The starting design was a nanobody of 117 residues, set against a reactive intermediate/imine deaminase from Terriglobales. All structures and outcomes described here were computed, so they are predictions of binding and not measurements.

Target sequence: MTVGESKGLPFSDGMLVGNTLYIAGQEGTDTNNKLLAGGIGPETQQALENIQNVVKAAGFELKDVVAVTVYLADIHEFGDMNKVYRSVMPDPKPARATVQVAALVNNARIEISAIAVKGK

Starting design: QVQLQESGGGLVQAGGSLRLSCAASGSISSGYYLGWYRQAPGKQRELVAVILSRSILYADSVKGRFTISRDNAKNTVYLQMDSLRPEDTAVYYCNAENVSDASLEYWGQGTQVTVSS

Backbone model:
């Protein structure tokens, strides 16, 4: 079952399968799909907000996120990303991988994908 | 060991301005994320602004009205607060967190900002 608005893109913002929500990679783009100015800080904040919007649309909460993959354009921005991430993500913290990639769509500084599970 | 002391709080009418200062003891200029948080009565502490290594982040509620800055020579962080609103009423805290070790984190005692209509 797909989650989120259709935007004419070749993927869904989320896919709900049983109690598991698979969340598409989110970049720091606003509601007009425009990348926020200001670099890694604003982009991380917005990417996490976009994930929160997907989880809410599926009837989940951010605390239901159990796995996160962070893709960075520059690994040296890990500290700044992590500072923002800690200010947003609730306990218990999800499992996380963080890697540098050769490039990101839109020349973004960050992209974040996630999996949420609604359990007992 | 680092100690942080806020100043500049007070009572101000809506639409007014205040400038908060946070003086630090010890060397924190290049090794710490420096920021301002606030806590209104009955609410959780929230981020207002933080100076990151390669960017500055503001809470959405203060963008365009507040400006964080630092003066390394004076070992001081500032928060310029313009176009103040009653909902900005809170205790404002200065925070320093080591960029390499988040467990090395320091808070000031806080300064009250009250915005009357």
């Amino acid at each position: 079952m797909t989650v989120g608005e259709s935007k004419g893109l070749p993927f869904s913002d989320g896919m709900l399968v049983g109690n598991t929500l698979y969340i598409a990679g989110q970049e720091g783009t606003d509601t007009n799909n425009k990348l926020l100015a200001g670099g890694i800080g604003p982009e991380t904040q917005q990417a996490l907000e976009n994930i929160q919007n997907v989880v809410k649309a599926a009837g989940f909460e951010l605390k239901d996120v159990v796995a996160v993959t962070v893709y960075l354009a520059d690994i040296h921005e890990f500290g700044d990303m992590n500072k923002v991430y800690r200010s947003v993500m609730p306990d218990p913290k999800p499992a996380r991988a963080t890697v540098q990639v050769a490039a990101l769509v839109n020349n973004a500084r960050i992209e974040i994908s996630a999996i949420a599970v609604k359990g007992k | 060991q680092v100690q942080l002391q806020e100043s500049g709080g007070g009572l101000v009418q809506a639409g007014g301005s205040l400038r908060l200062s946070c003086a630090a003891s010890g060397s924190i200029s290049s090794g710490y994320y420096l920021g301002w948080y606030r806590q209104a009565p009955g609410k959780q502490r929230e981020l207002v602004a933080v100076i990151l290594s390669r960017s500055i982040l503001y809470a959405d509620s203060v963008k365009g009205r507040f400006t964080i800055s630092r003066d390394n020579a004076k070992n001081t962080v500032y928060l310029q607060m313009d176009s103040l609103r009653p909902e900005d009423t809170a205790v404002y805290y200065c925070n320093a967190e080591n960029v390499s070790d988040a467990s090395l984190e320091y808070w000031g005692q806080g300064t009250q900002v009250t915005v009357s209509s």

Residues are numbered sequentially along each chain, not by an antibody scheme. The binder sat mainly on the target helix bearing Asp80 and Lys83. Its Tyr33 (CDR1) and Leu52 (CDR2) packed against both, Ser53 hydrogen-bonded to Asp80, and framework Tyr37 to Lys83. Binder Arg54 formed salt bridges with target Asp74 and Glu77, as did Glu97 (CDR3) with target Lys83 and Arg86. Ser55 and Leu57 of CDR2 met a second target helix, around Gly41 and Gln45.

## Variant 1: S55Y

Under S55Y, the predicted affinity fell sharply. Binder Ser55 had hydrogen-bonded to the backbone of target Gly41, and with tyrosine there, no reliable binding arrangement emerged. An aromatic ring was probably too bulky so close to the target's main chain.

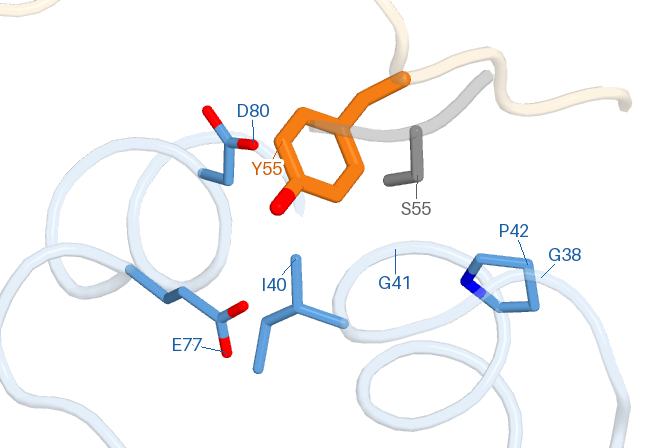
S55Y, laid onto the earlier pose near target Gly38, Gly41 and Asp80, with the old side chain gray, the new one orange and target residues blue. Throughout, dashed lines are the polar contacts of just the one model drawn; the text goes by what most predictions agree on, which may be fewer bonds.

## Variant 2: Y33H+A102P

With Y33H+A102P adopted, the target was predicted to be held more tightly. Binder His33 kept tyrosine's hydrogen bond to target Asp80 and its packing on Lys83, but gave up the packing on Asp80 and the bonds to the backbone of Gly79 and Asp80. In CDR3, Pro102 rested on target Arg86, which alanine had only grazed, and binder Ser55 gained a bond to the Gly38 backbone. This variant alone could not apportion the credit, and both changes were carried forward.

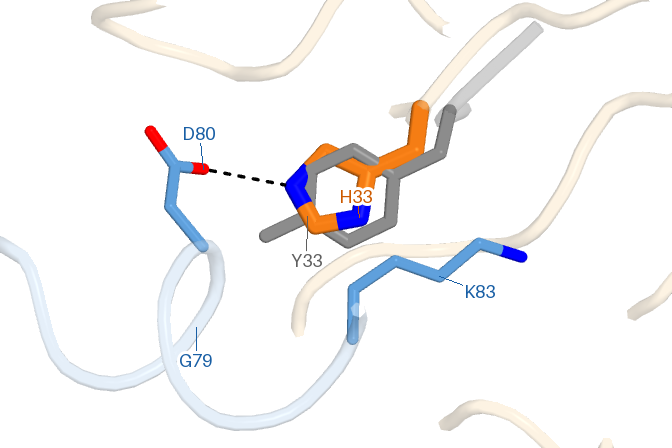
Y33H beside target Gly79, Asp80 and Lys83.

## Variant 3: L52R

L52R rendered the binder far less potent in the prediction. Binder Leu52 had lain against target Asp80 and Lys83, whereas the arginine variant could not be placed with confidence. Although arginine might have paired with Asp80, a long, charged side chain presumably fitted poorly in this tight space beside the positive Lys83.

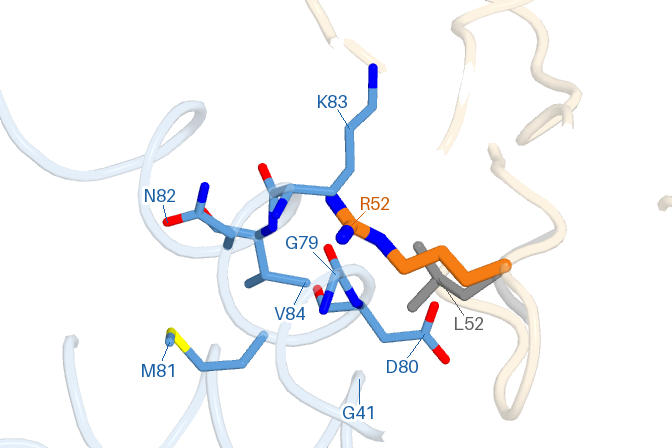
L52R, laid onto the earlier pose among target Asp80, Lys83 and Val84.

## Variant 4: H33R

Under H33R, the computed affinity dropped steeply. Binder His33 had bonded to target Asp80 while packing on Lys83, and arginine left no dependable model of the complex. As at position 52, bringing a positive charge near Lys83 may have outweighed any attraction to Asp80.

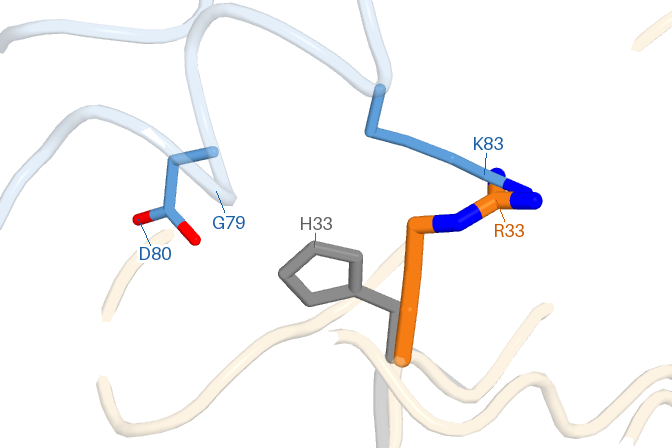
H33R, laid onto the earlier pose beside target Gly79, Asp80 and Lys83.

## Variant 5: E97G

Were E97G adopted, the target would be expected to be held far more weakly. Binder Glu97 had packed on target Lys83 and formed salt bridges with it and Arg86. Glycine could do neither, and no convincing complex was found. The acid likely anchored CDR3 to this basic patch, although glycine may also have loosened the loop.

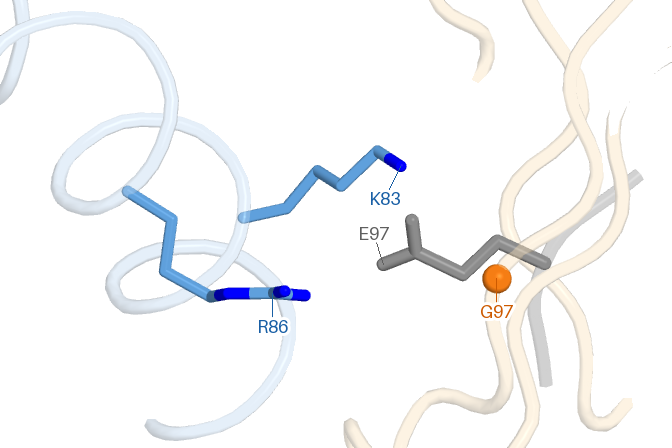
E97G facing target Lys83 and Arg86.

## Variant 6: L57N

L57N rendered the binder more potent in the model. Binder Leu57 had packed on target Gly41, Pro42, Gln45 and Val84. Asparagine still touched Gly41 and Val84 and now hydrogen-bonded to Gln45, suggesting that a short amide suited this partly polar surface. Elsewhere in the binder, Val50 came to pack on Lys83 and framework Asp60 bonded to Gln45. The change was retained.

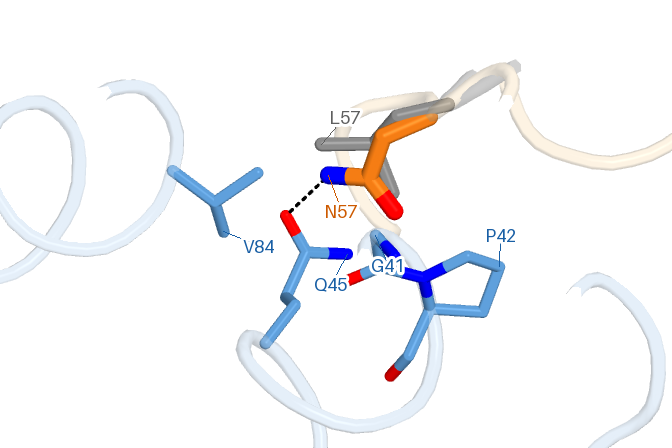
L57N among target Gly41, Pro42, Gln45 and Val84.

## Variant 7: H33D+Y58F

Under H33D+Y58F, the modelled affinity moved far downward. No trustworthy pose remained to show the fate of binder His33's contacts, or of the bond from Tyr58 to target Gln45. That bond came from the binder's backbone, which phenylalanine preserves, so an acid placed beside target Asp80 was the likelier cause, though it was not tested alone.

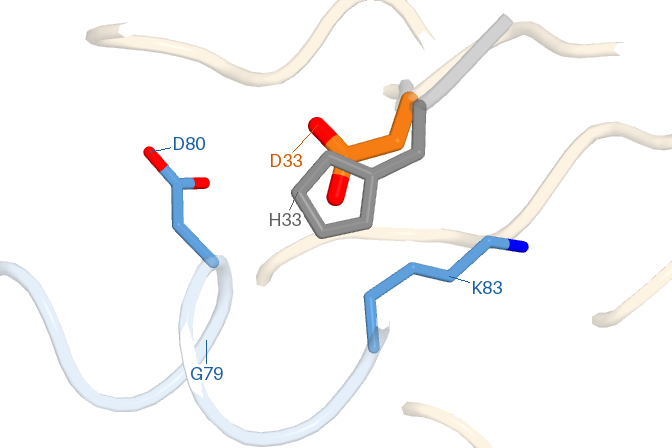
H33D beside target Gly79, Asp80 and Lys83.

## Variant 8: S53T+S55G

With S53T+S55G in place, the target was expected to be held more tightly. Binder Thr53 bonded to target Asp80 through backbone and side chain, just as serine had. Gly55 lost serine's bonds to the backbone of target Gly38 and Gly41, while binder Asn57 gained packing on Pro42. The contacts did not readily explain the gain, though glycine may have eased the CDR2 turn. The pair entered the best design so far.

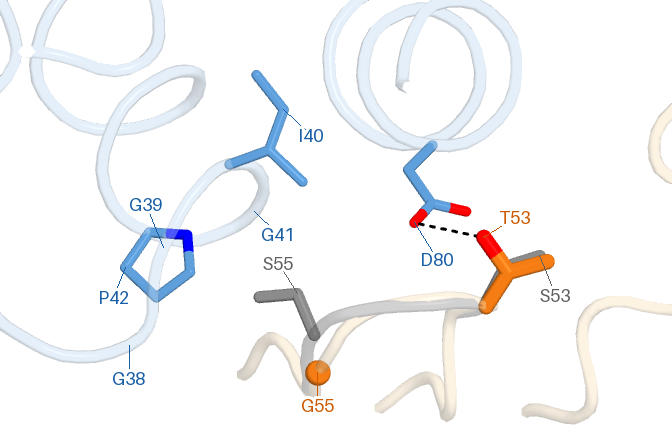
S53T and S55G near target Gly38, Gly41, Pro42 and Asp80.

## Variant 9: R54H+N57Q

R54H+N57Q left the binder much less potent by prediction. Binder His54 still packed on target Glu77 and kept the backbone bond to Asp80, but arginine's salt bridges with Asp74 and Glu77 vanished. Gln57 preserved asparagine's contacts and also packed on target Gln45, although binder Tyr58 lost its bond to that residue. The missing charge pairs seemed the larger cost, but the longer amide may have contributed.

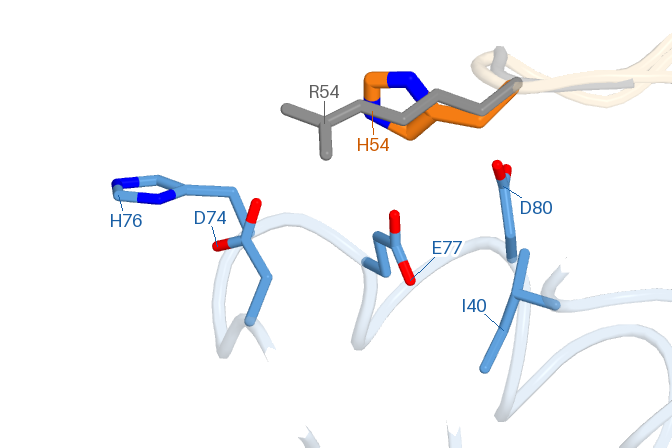
R54H near target Asp74, Glu77 and Asp80.

## Variant 10: R54L+N57G

Under R54L+N57G, the expected affinity fell heavily, and the binder had no credible placement. Leucine at 54 offered no charge to target Asp74 and Glu77, and glycine at 57 had no side chain to bond with Gln45 or pack on Val84. Either loss might have been enough.

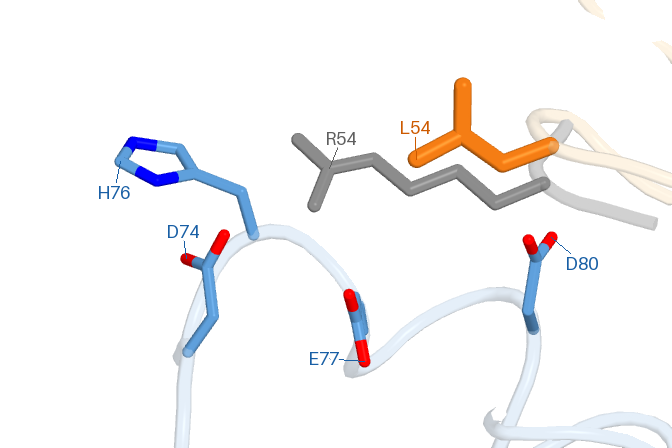
R54L facing target Asp74, His76, Glu77 and Asp80.

## Variant 11: H33W+R54K

Were H33W+R54K adopted, the predicted hold on the target would be far weaker. Binder Trp33 kept histidine's contacts and added packing on target Gly79. Lys54, though positive, formed no salt bridge and retained only the backbone bond to Asp80, suggesting that arginine's reach and broad guanidinium group mattered. Binder Leu52 and Thr53 gained packing, but Asn57, Asp60 and Glu97 each lost contact of some kind, so the large indole may also have shifted the interface.

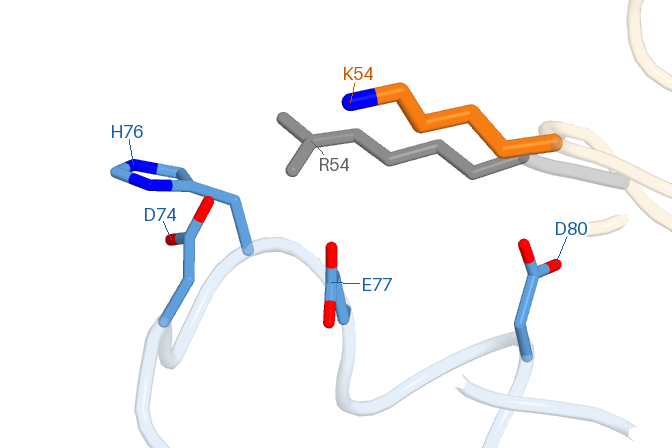
R54K near target Asp74, Glu77 and Asp80.

## Variant 12: P102A

P102A rendered the binder neither more nor less potent in the model. Restoring alanine reduced the packing on target Arg86 to a glancing touch, at no evident cost. This pointed to Y33H as the useful half of variant 2. Pro102 stayed in the best design so far.

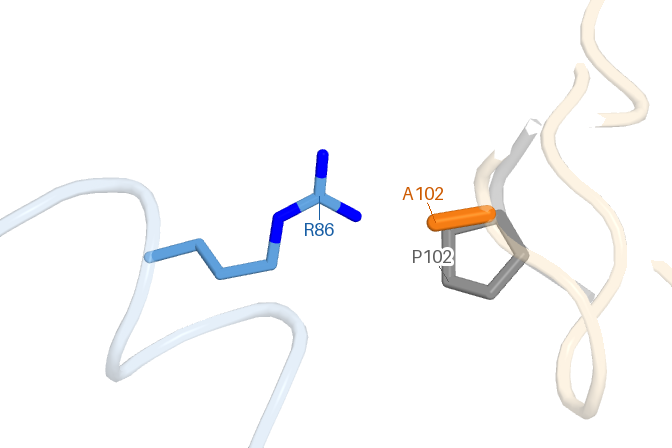
P102A beside target Arg86.

## Variant 13: R54M+V99K

Under R54M+V99K, the computed affinity declined greatly. Binder Met54 kept only the backbone bond to target Asp80, so a long but uncharged side chain did not reproduce arginine's contacts with Asp74 and Glu77. In CDR3, Val99 had merely brushed target Gly79, and lysine found no lasting partner. Position 54 was the more probable source of the loss.

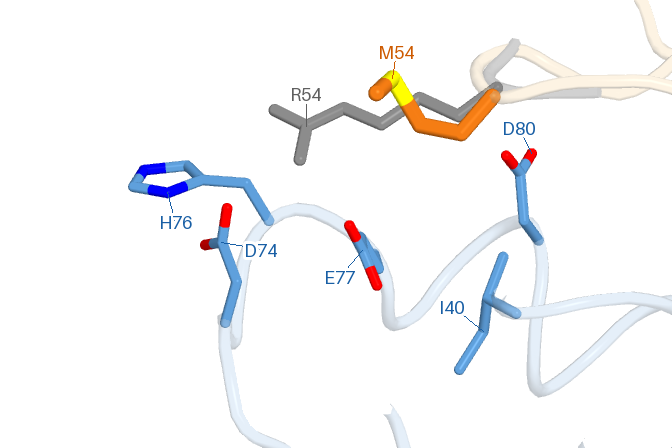
R54M near target Asp74, Glu77 and Asp80.

## Variant 14: H33Y

With H33Y adopted, the target was predicted to be held more weakly. Binder Tyr33 regained its packing on target Asp80 and its bonds to the backbone of Gly79 and Asp80, while binder Pro102 slipped off Arg86. This reversal isolated the advantage of histidine, which tyrosine's richer contacts did not explain. The smaller ring perhaps let the binder settle more comfortably against the helix.

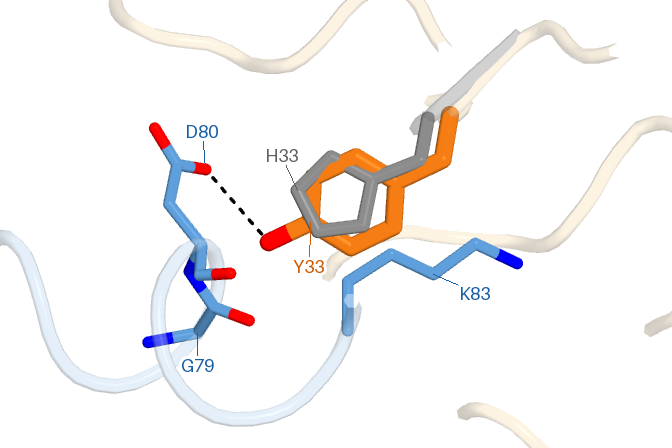
H33Y beside target Gly79, Asp80 and Lys83.

## Variant 15: H33Y+N57T

H33Y+N57T rendered the binder far less potent in the prediction. Binder Tyr33 made the same contacts as in variant 14. Thr57 packed on target Gly41 and Gln45 but lost asparagine's hydrogen bond to Gln45 and its contact with Pro42 and Val84, and binder Asp60 also let go of Gln45. The fall exceeded that for H33Y alone, implying that the shorter, branched threonine carried its own cost.

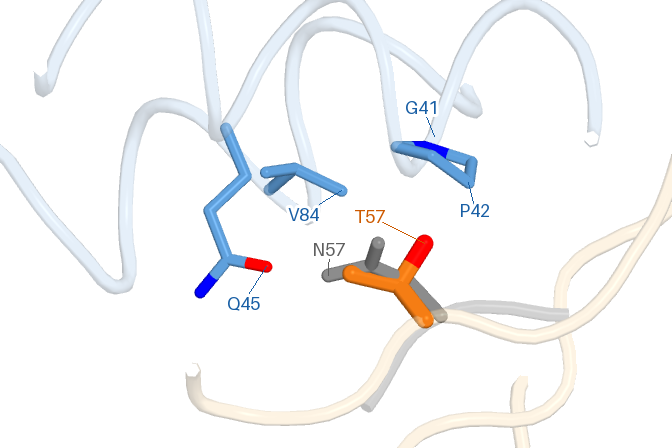
N57T among target Gly41, Pro42, Gln45 and Val84.

## Variant 16: S100K+S103D

Under S100K+S103D, the predicted affinity barely moved. Neither CDR3 position engaged the target consistently before or after, which probably explains why the new charges were tolerated. The changes were not carried forward.

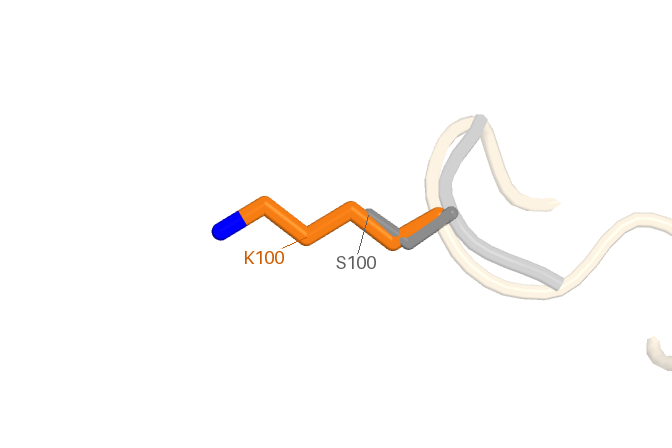
S100K, with no target residue close enough to be drawn.

## Variant 17: L52I+R54F

Were L52I+R54F adopted, the target would be expected to be held much more weakly. Binder Ile52 packed on target Asp80 and Lys83 as leucine had. Phe54 lay against Glu77 and kept the backbone bond to Asp80, but could form no salt bridges. Binder His33 gained packing on Gly79, and Pro102 left Arg86. Packing at 54 apparently could not replace charge pairing, although isoleucine's share of the loss was unknown.

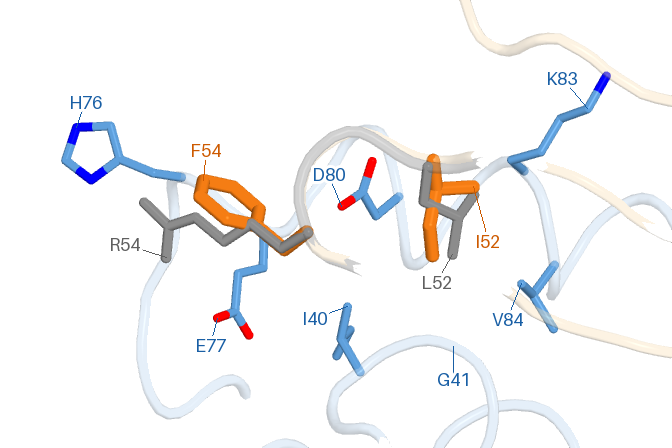
L52I and R54F near target Glu77, Asp80, Lys83 and Val84.

## The final design and the target's preferences

The best design overall was variant 8, which carried Y33H+S53T+S55G+L57N+A102P. Its interface was modelled with confidence, and it was predicted to bind far better than the start.

Final design: QVQLQESGGGLVQAGGSLRLSCAASGSISSGYHLGWYRQAPGKQRELVAVILTRGINYADSVKGRFTISRDNAKNTVYLQMDSLRPEDTAVYYCNAENVSDPSLEYWGQGTQVTVSS

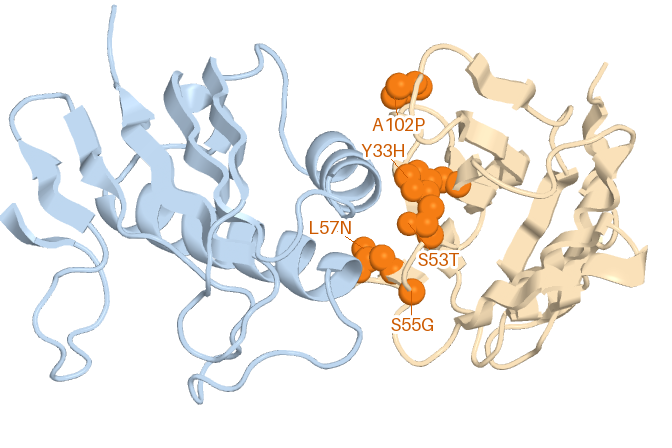
The whole final complex, with the target pale blue, the binder pale orange and side chains that differ from the start as orange spheres.

The predictions favored a binder that gripped target Asp80 and Lys83 and matched the charges on either side. At binder position 54 they favored arginine, facing Asp74 and Glu77. Every replacement, even lysine, accompanied a large loss, though always alongside another change. At 97 they favored glutamate, facing Lys83 and Arg86. Between these anchors, the preferred residues were histidine at 33, a compact hydrophobic side chain such as leucine at 52, and a small hydroxyl-bearing one at 53. Toward the second helix, they favored asparagine at 57 to bond with Gln45 and a very small residue at 55, where glycine was adopted together with Thr53.

The predictions argued against bulk at 55, arginine at 33 or 52 and removal of either charged anchor, and less certainly against aspartate or tryptophan at 33. Positions 100, 102 and 103 were indifferent to the changes tried. Fit and charge pairing appeared to count for more on this surface than added contacts did.